Mutating a nanobody against NapF

The starting design is a nanobody modelled against the ferredoxin-type protein NapF from Gammaproteobacteria, with all three CDR loops touching the target. Every structure here is computed, and every verdict on binding comes from a prediction rather than a measurement.

Target sequence: MFDIYRRRLFSRKTQSDRSSPLPWLSQPIRFTEDCTRCGKCIESCDTKIITKSDGGFPAVDFSIDECTFCYKCAEACPEPLFLTKEAPPWQVKANINDSCLTKQNVECRCCGDLCDSIAIKFKLELGKVAQPDVDLDECNGCGACVSVCPTSSINVSNITA

Starting nanobody: QVQLVESGGGLVQPGGSLRLSCAASGFTFRRSYMTWVRQAPGKGPEWIATILGISTIYYDDSTKGRFTISRDNAKNTLYLQMTSLKPEDTALYYCAKGKGGYFSPGSLDFDYRGPGTQVTVSS

Predicted structure:
Amino acid sequence: MFDIYRRRLFSRKTQSDRSSPLPWLSQPIRFTEDCTRCGKCIESCDTKIITKSDGGFPAVDFSIDECTFCYKCAEACPEPLFLTKEAPPWQVKANINDSCLTKQNVECRCCGDLCDSIAIKFKLELGKVAQPDVDLDECNGCGACVSVCPTSSINVSNITA
Amino acid sequence: QVQLVESGGGLVQPGGSLRLSCAASGFTFRRSYMTWVRQAPGKGPEWIATILGISTIYYDDSTKGRFTISRDNAKNTLYLQMTSLKPEDTALYYCAKGKGGYFSPGSLDFDYRGPGTQVTVSS
């Protein structure tokens, strides 16, 4: 009994921590229990960001491209796993770590240039080039900034602090 | 599957101009930072310029003001406009696709590079 539970937990943990969930999932935590791994959401994604992860479950890889919020992945799924299109797609936000070029005092505006929601603003700091700041209220988690970052300093994840 | 193909090189007199092109395929061009590098015979590679996204550009000091990097994301094409060419600009010119993860201006550590196009400046 414990061995069965532990095997499911270990498999789920290693995969979910490194991949972003699909948008509009009604119960993201239960996705690996409910998904049939049919791959229809992968085939439907125009930007190709939905890929097979560990265990064959679909996940979002923002290193490839952005989510356009088209809802095609939810429409393609034959199982009742998704919220309606009118619901918020997710709560994930961009996070910029210390590998950013601006932390090394090198000018860079790539993430702000591609942010359609204007959530990434550049703030003056004494003795430094302008620093990116993510407005969490404006950020919709589309991931457009992730693949354009030359130092891979941006990820998209749930807010934890 | 990544391809980078340079063109527009040739023989030009000192003071002349050339525009190099680099046609890209097999990756998401608009999201990659792109670099021009040159290599003269018997010398190591020399970084010229890098363009990040839309508005962030870095130039080597020796060619700044004479060379202009640009890109057309709709055509998946990188450009190098060269003016006021000198004999010391004679080299094989390459475009290169940047690596994700680590970048500094002037880095020569690339994912892929093209075969290059020859520029020869002589009278």

Residues are numbered sequentially along each chain, not by an antibody scheme. In CDR1, Arg30 and Arg31 form salt bridges at the target's acidic Asp65 and Glu66 patch. CDR2 hydrogen-bonds to target Asp113 and to the backbone of target Glu107 and Arg109. The nanobody's Tyr33, Leu52 and Phe103, one from each loop, gather around target Pro150. Each mutant is built on and compared with the template, meaning the best design so far.

Q: What does G53Y in CDR2 do?

A: It is predicted to impair binding. Gly53 only grazes target Cys110 and Val148, and with tyrosine there the nanobody cannot be placed reliably. The loop may need glycine's small size or backbone freedom. The starting design remains the template.

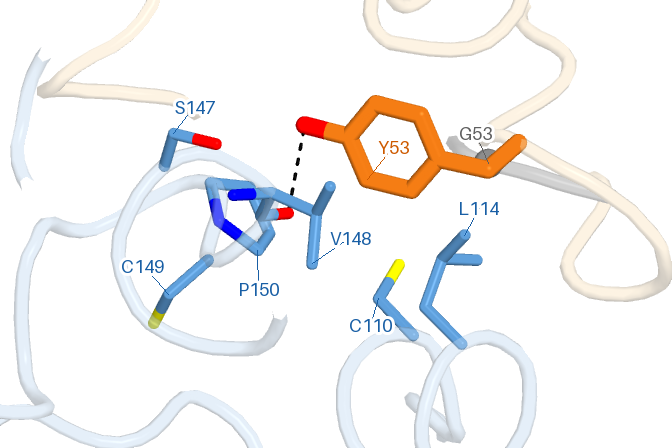
G53Y, with the old residue in gray, the new one in orange and target residues, including Cys110 and Val148, in blue. Only one of the repeated predictions is pictured each time, with dashes for its possible hydrogen bonds; a bond that most other predictions lack is treated as absent in the text.

Q: How does G100R in CDR3 fare?

A: The predicted effect is positive, and this mutant becomes the template. Gly100 makes only glancing contact with target Pro150, whereas arginine hydrogen-bonds to the backbone of target Ser63. Its long side chain probably helps by carrying a hydrogen-bond donor to a site glycine cannot reach.

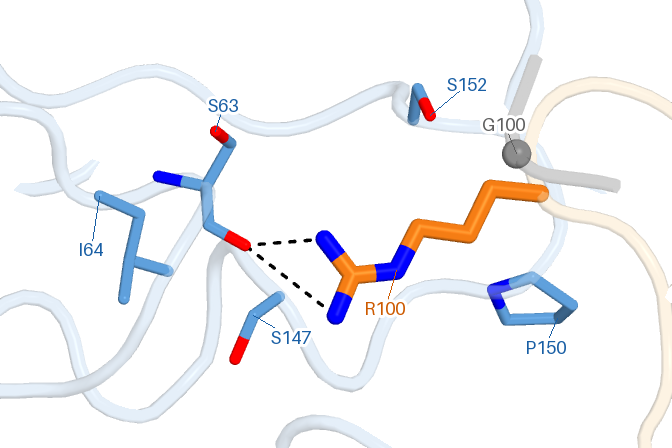
G100R beside target Ser63, Ser147 and Pro150.

Q: What about R31M in CDR1?

A: This mutation is predicted to improve binding and is carried forward. Arg31 forms salt bridges with target Asp65 and Glu66 and hydrogen bonds with target Ala144 and Ser147. Methionine gives up those bonds, still rests against the latter pair, and adds packing with target Leu114 and Val148. The nanobody's Arg100 also gains a hydrogen bond to the backbone of target Ser147. A flexible, nonpolar side chain seems to suit this largely hydrophobic helical patch.

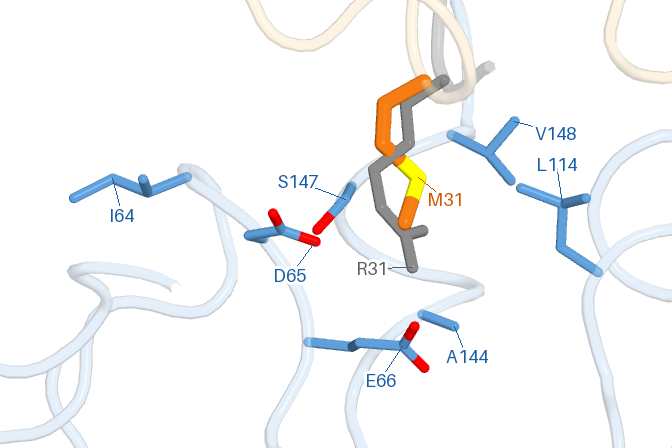
R31M among target Asp65, Glu66, Leu114, Ala144 and Val148.

Q: What happens with T56D in CDR2?

A: Predicted binding is greatly impaired, so threonine stays. Thr56 lies against target Cys108 and hydrogen-bonds to the backbone of target Arg109, while the mutant has no dependable binding pose. Aspartate lacks threonine's methyl and hydroxyl groups, and its charge may be costly to bury here.

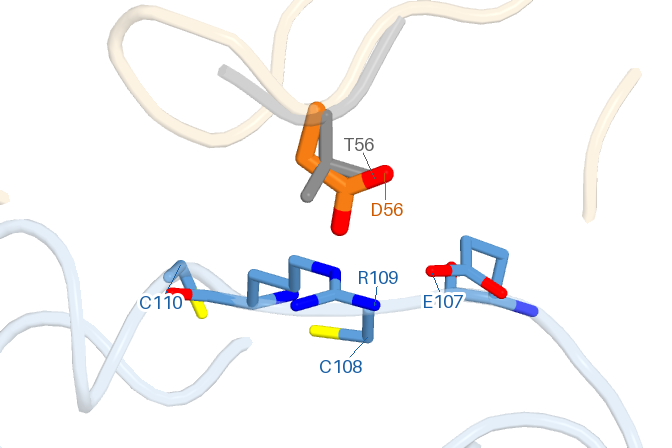
T56D laid onto the template's pose, near target Cys108 and Arg109.

Q: How does the design respond to G101T in CDR3?

A: The predicted effect is strongly negative, and the mutation is dropped. Gly101 shares a backbone-to-backbone hydrogen bond with target Pro150. With threonine, no convincing complex emerges, perhaps because a branched side chain hinders the close approach of the two backbones.

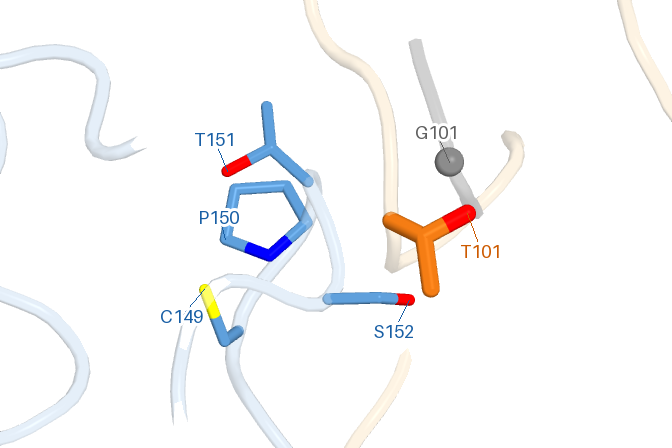
G101T superimposed on the template's pose, beside target Pro150 and Ser152.

Q: What comes of L52W in CDR2?

A: It is predicted to impair binding severely, leaving the template unchanged. Leu52 sits against target Pro150, and the tryptophan mutant's placement is uncertain. Both side chains are hydrophobic, so the likely problem is the size and shape of the rigid indole ring.

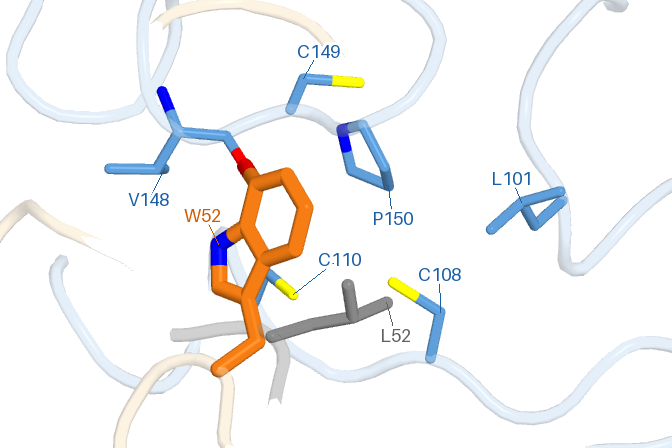
L52W with target Leu101, Cys110 and Pro150.

Q: And Y58S, in the same loop?

A: A large negative effect is predicted, so tyrosine is kept. Tyr58 leans on target Val106 and hydrogen-bonds to the backbone of target Glu107. Serine also has a hydroxyl but is apparently too short, making no lasting contact. Elsewhere, the nanobody's Met31 and Ile54 lose their packing with target Ala144 and Leu114, respectively. New backbone hydrogen bonds from its Tyr102 and Phe103 to target Pro150 do not appear to compensate.

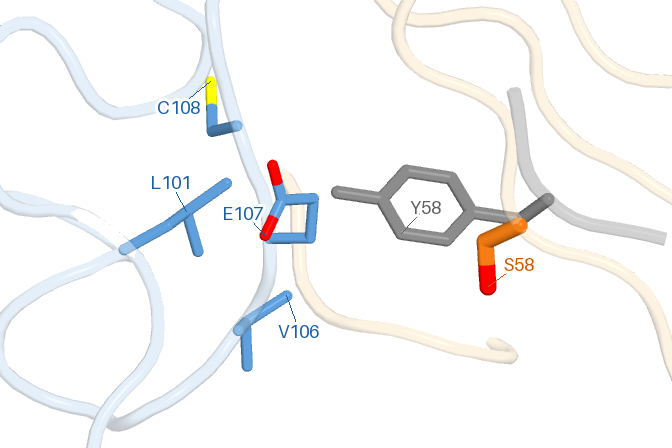
Y58S next to target Val106 and Glu107.

Q: What does G101H do in CDR3?

A: It is predicted to impair binding sharply and is set aside. The template has Gly101's backbone bond to target Pro150, but the histidine mutant finds no reliable pose. Since two quite different side chains fare badly, this position probably depends on glycine's compactness or flexibility.

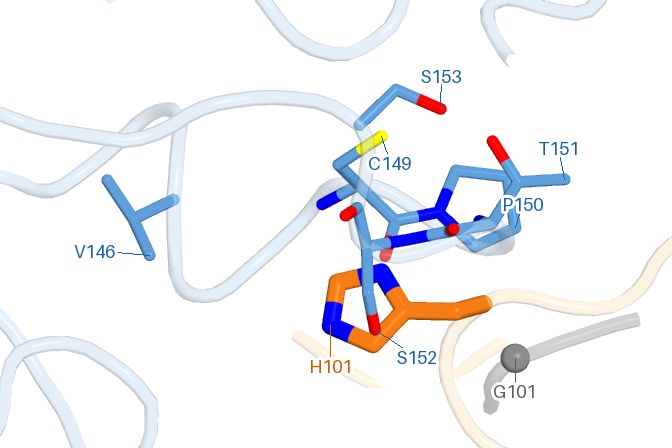
G101H laid onto the template's pose, near target Pro150, Thr151 and Ser152.

Q: How does G53S in CDR2 turn out?

A: The predicted effect is heavily negative, and glycine stays. Gly53 lightly brushes target Cys110, Asp113 and Val148, and serine leaves the complex poorly defined. That even a small side chain is disfavored suggests that bulk alone is not the issue, and that the loop's backbone shape may matter too.

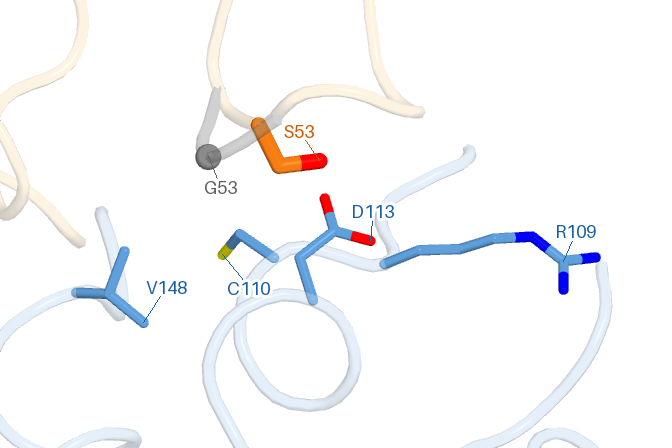
G53S overlaid on the template's pose, with target Cys110, Asp113 and Val148.

Q: What follows from R100D in CDR3?

A: The mutation is predicted to impair binding, so arginine is retained. In this template, Arg100 hydrogen-bonds to the backbone of target Ser63, Val146 and Ser147 and packs against the last of these. Aspartate merely skims target Pro150. Other contacts shift both ways: the nanobody's Leu52 gains packing with target Cys110, for example, while its Tyr58 loses packing with target Val106. A short, acidic side chain cannot donate hydrogen bonds to backbone carbonyls, which plausibly explains the loss.

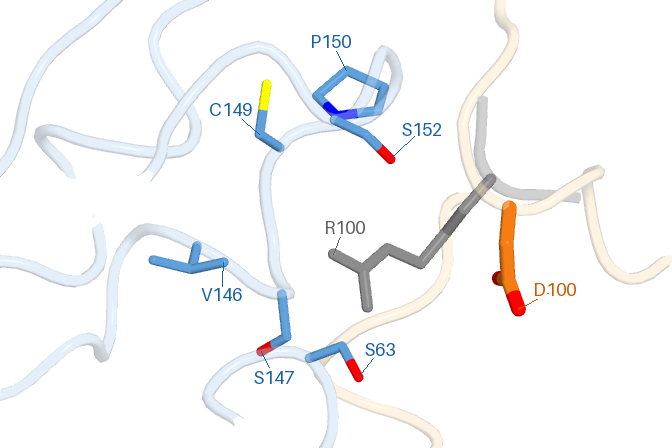
R100D beside target Ser63, Val146, Ser147 and Pro150.

Q: What is the effect of R30G in CDR1?

A: It is strongly negative in the prediction, and the template stands. Arg30 forms salt bridges with target Asp65 and Glu66, and without its side chain no trustworthy pose is found. With methionine now at nanobody position 31, Arg30 is probably the main charge partner for this acidic loop.

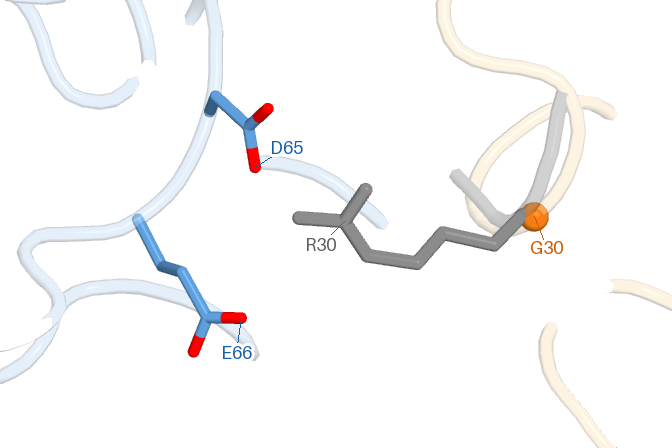
R30G placed on the template's pose, with target Asp65 and Glu66.

Q: How does Y102V in CDR3 fare?

A: It is predicted to improve binding, making this mutant the template. Tyrosine and valine alike have only marginal contact with target Pro150, so the contacts do not explain the gain.

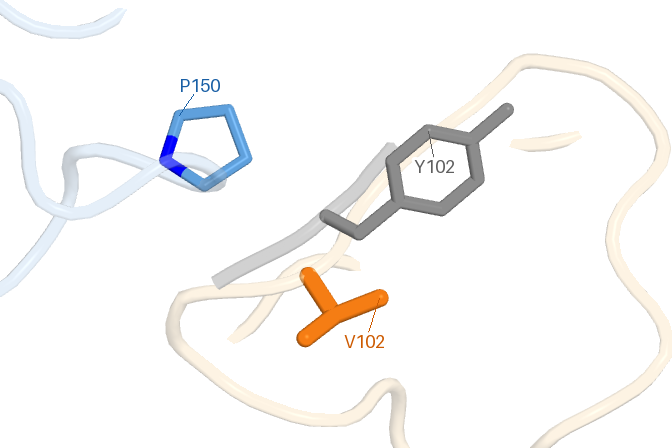
Y102V near target Pro150.

Q: What about F103N, next along the loop?

A: Predicted binding suffers greatly, so phenylalanine stays. Phe103 nestles against target Leu101 and Pro150, whereas the asparagine mutant cannot be positioned with confidence. A small polar amide is probably a poor substitute for an aromatic ring on this nonpolar surface.

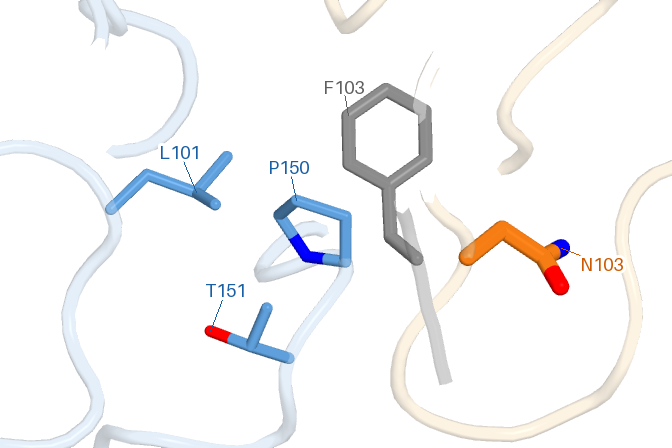
F103N laid onto the template's pose, beside target Leu101 and Pro150.

Q: What happens with G53M in CDR2?

A: It is predicted to impair binding substantially and is not kept. Gly53 just grazes target Cys110, Asp113, Leu114 and Val148, while methionine packs against target Val148 and Pro150. The nanobody's Leu52 also gains contact with target Cys110. However, its Arg30 loses the salt bridge to target Glu66, and its Met31 trades packing with target Leu114 and Ala144 for target Asp65. Making room for a side chain here seems to disturb CDR1, so added local contact need not mean a better interface.

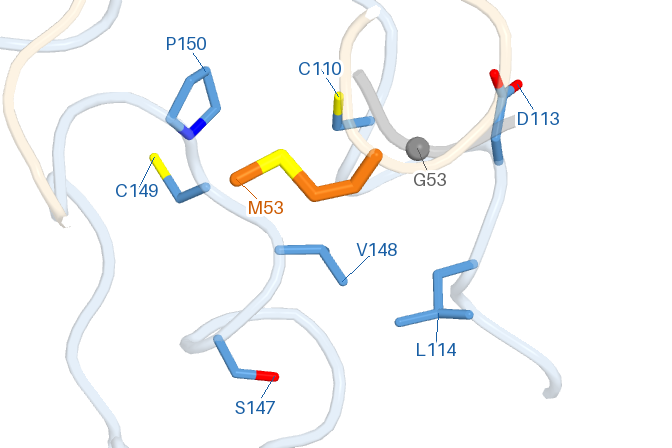
G53M among target Cys110, Leu114, Val148 and Pro150.

Q: What does the reversion M31R in CDR1 do?

A: The predicted effect is large and negative, so methionine remains. Arginine regains a salt bridge to target Asp65 and hydrogen bonds to target Ser147 and the backbone of target Ala144. Of methionine's packing with target Leu114, Ala144, Ser147 and Val148, it keeps only the alanine contact. This supports the inference that covering the hydrophobic patch is worth more here than the polar bonds.

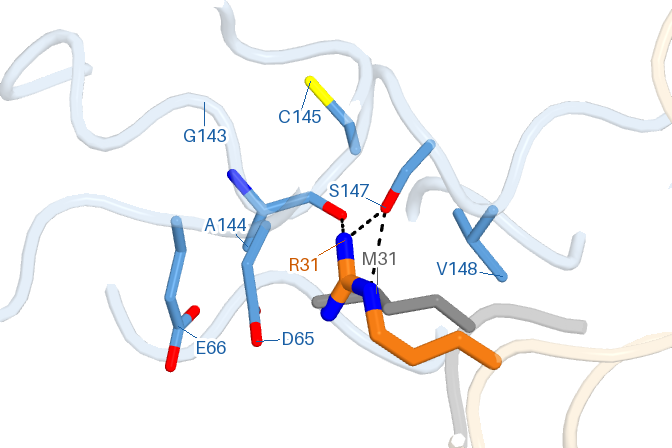
M31R with target Asp65, Ala144, Ser147 and Val148.

The best design overall carries R31M, G100R and Y102V. Its interface is confidently modelled, and it is predicted to bind far better than the starting nanobody.

Final sequence: QVQLVESGGGLVQPGGSLRLSCAASGFTFRMSYMTWVRQAPGKGPEWIATILGISTIYYDDSTKGRFTISRDNAKNTLYLQMTSLKPEDTALYYCAKGKRGVFSPGSLDFDYRGPGTQVTVSS

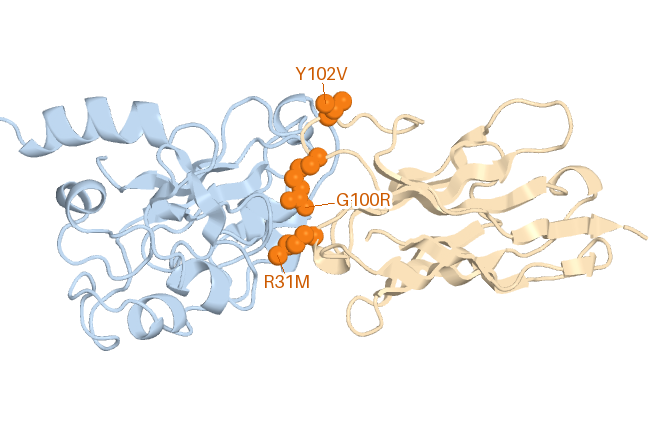
The whole final complex, with the target in pale blue, the nanobody in pale orange and the side chains that differ from the start as orange spheres.

Against NapF, the predictions favor a binder with arginine at position 30 for target Asp65 and Glu66, and nonpolar methionine at 31 for the patch around target Leu114 and Val148. At binder position 100 they favor a long hydrogen-bond donor, arginine, that reaches the backbone of target Ser63 and Ser147. The binder's Tyr33, Leu52 and Phe103 give target Pro150 a hydrophobic surround, while its Thr56 and Tyr58 combine packing with hydrogen bonds along the target loop from Val106 to Arg109. Its Ile54 and Ser55 bond to target Asp113, though neither is tested by mutation. Valine is preferred to tyrosine at binder position 102, for unclear reasons.

The predictions argue against replacing the binder's glycines at 53 and 101, placing aspartate at 56 or 100, enlarging Leu52 to tryptophan, returning arginine to 31, removing Arg30's side chain, or exchanging the aromatic rings at 58 and 103 for small polar groups.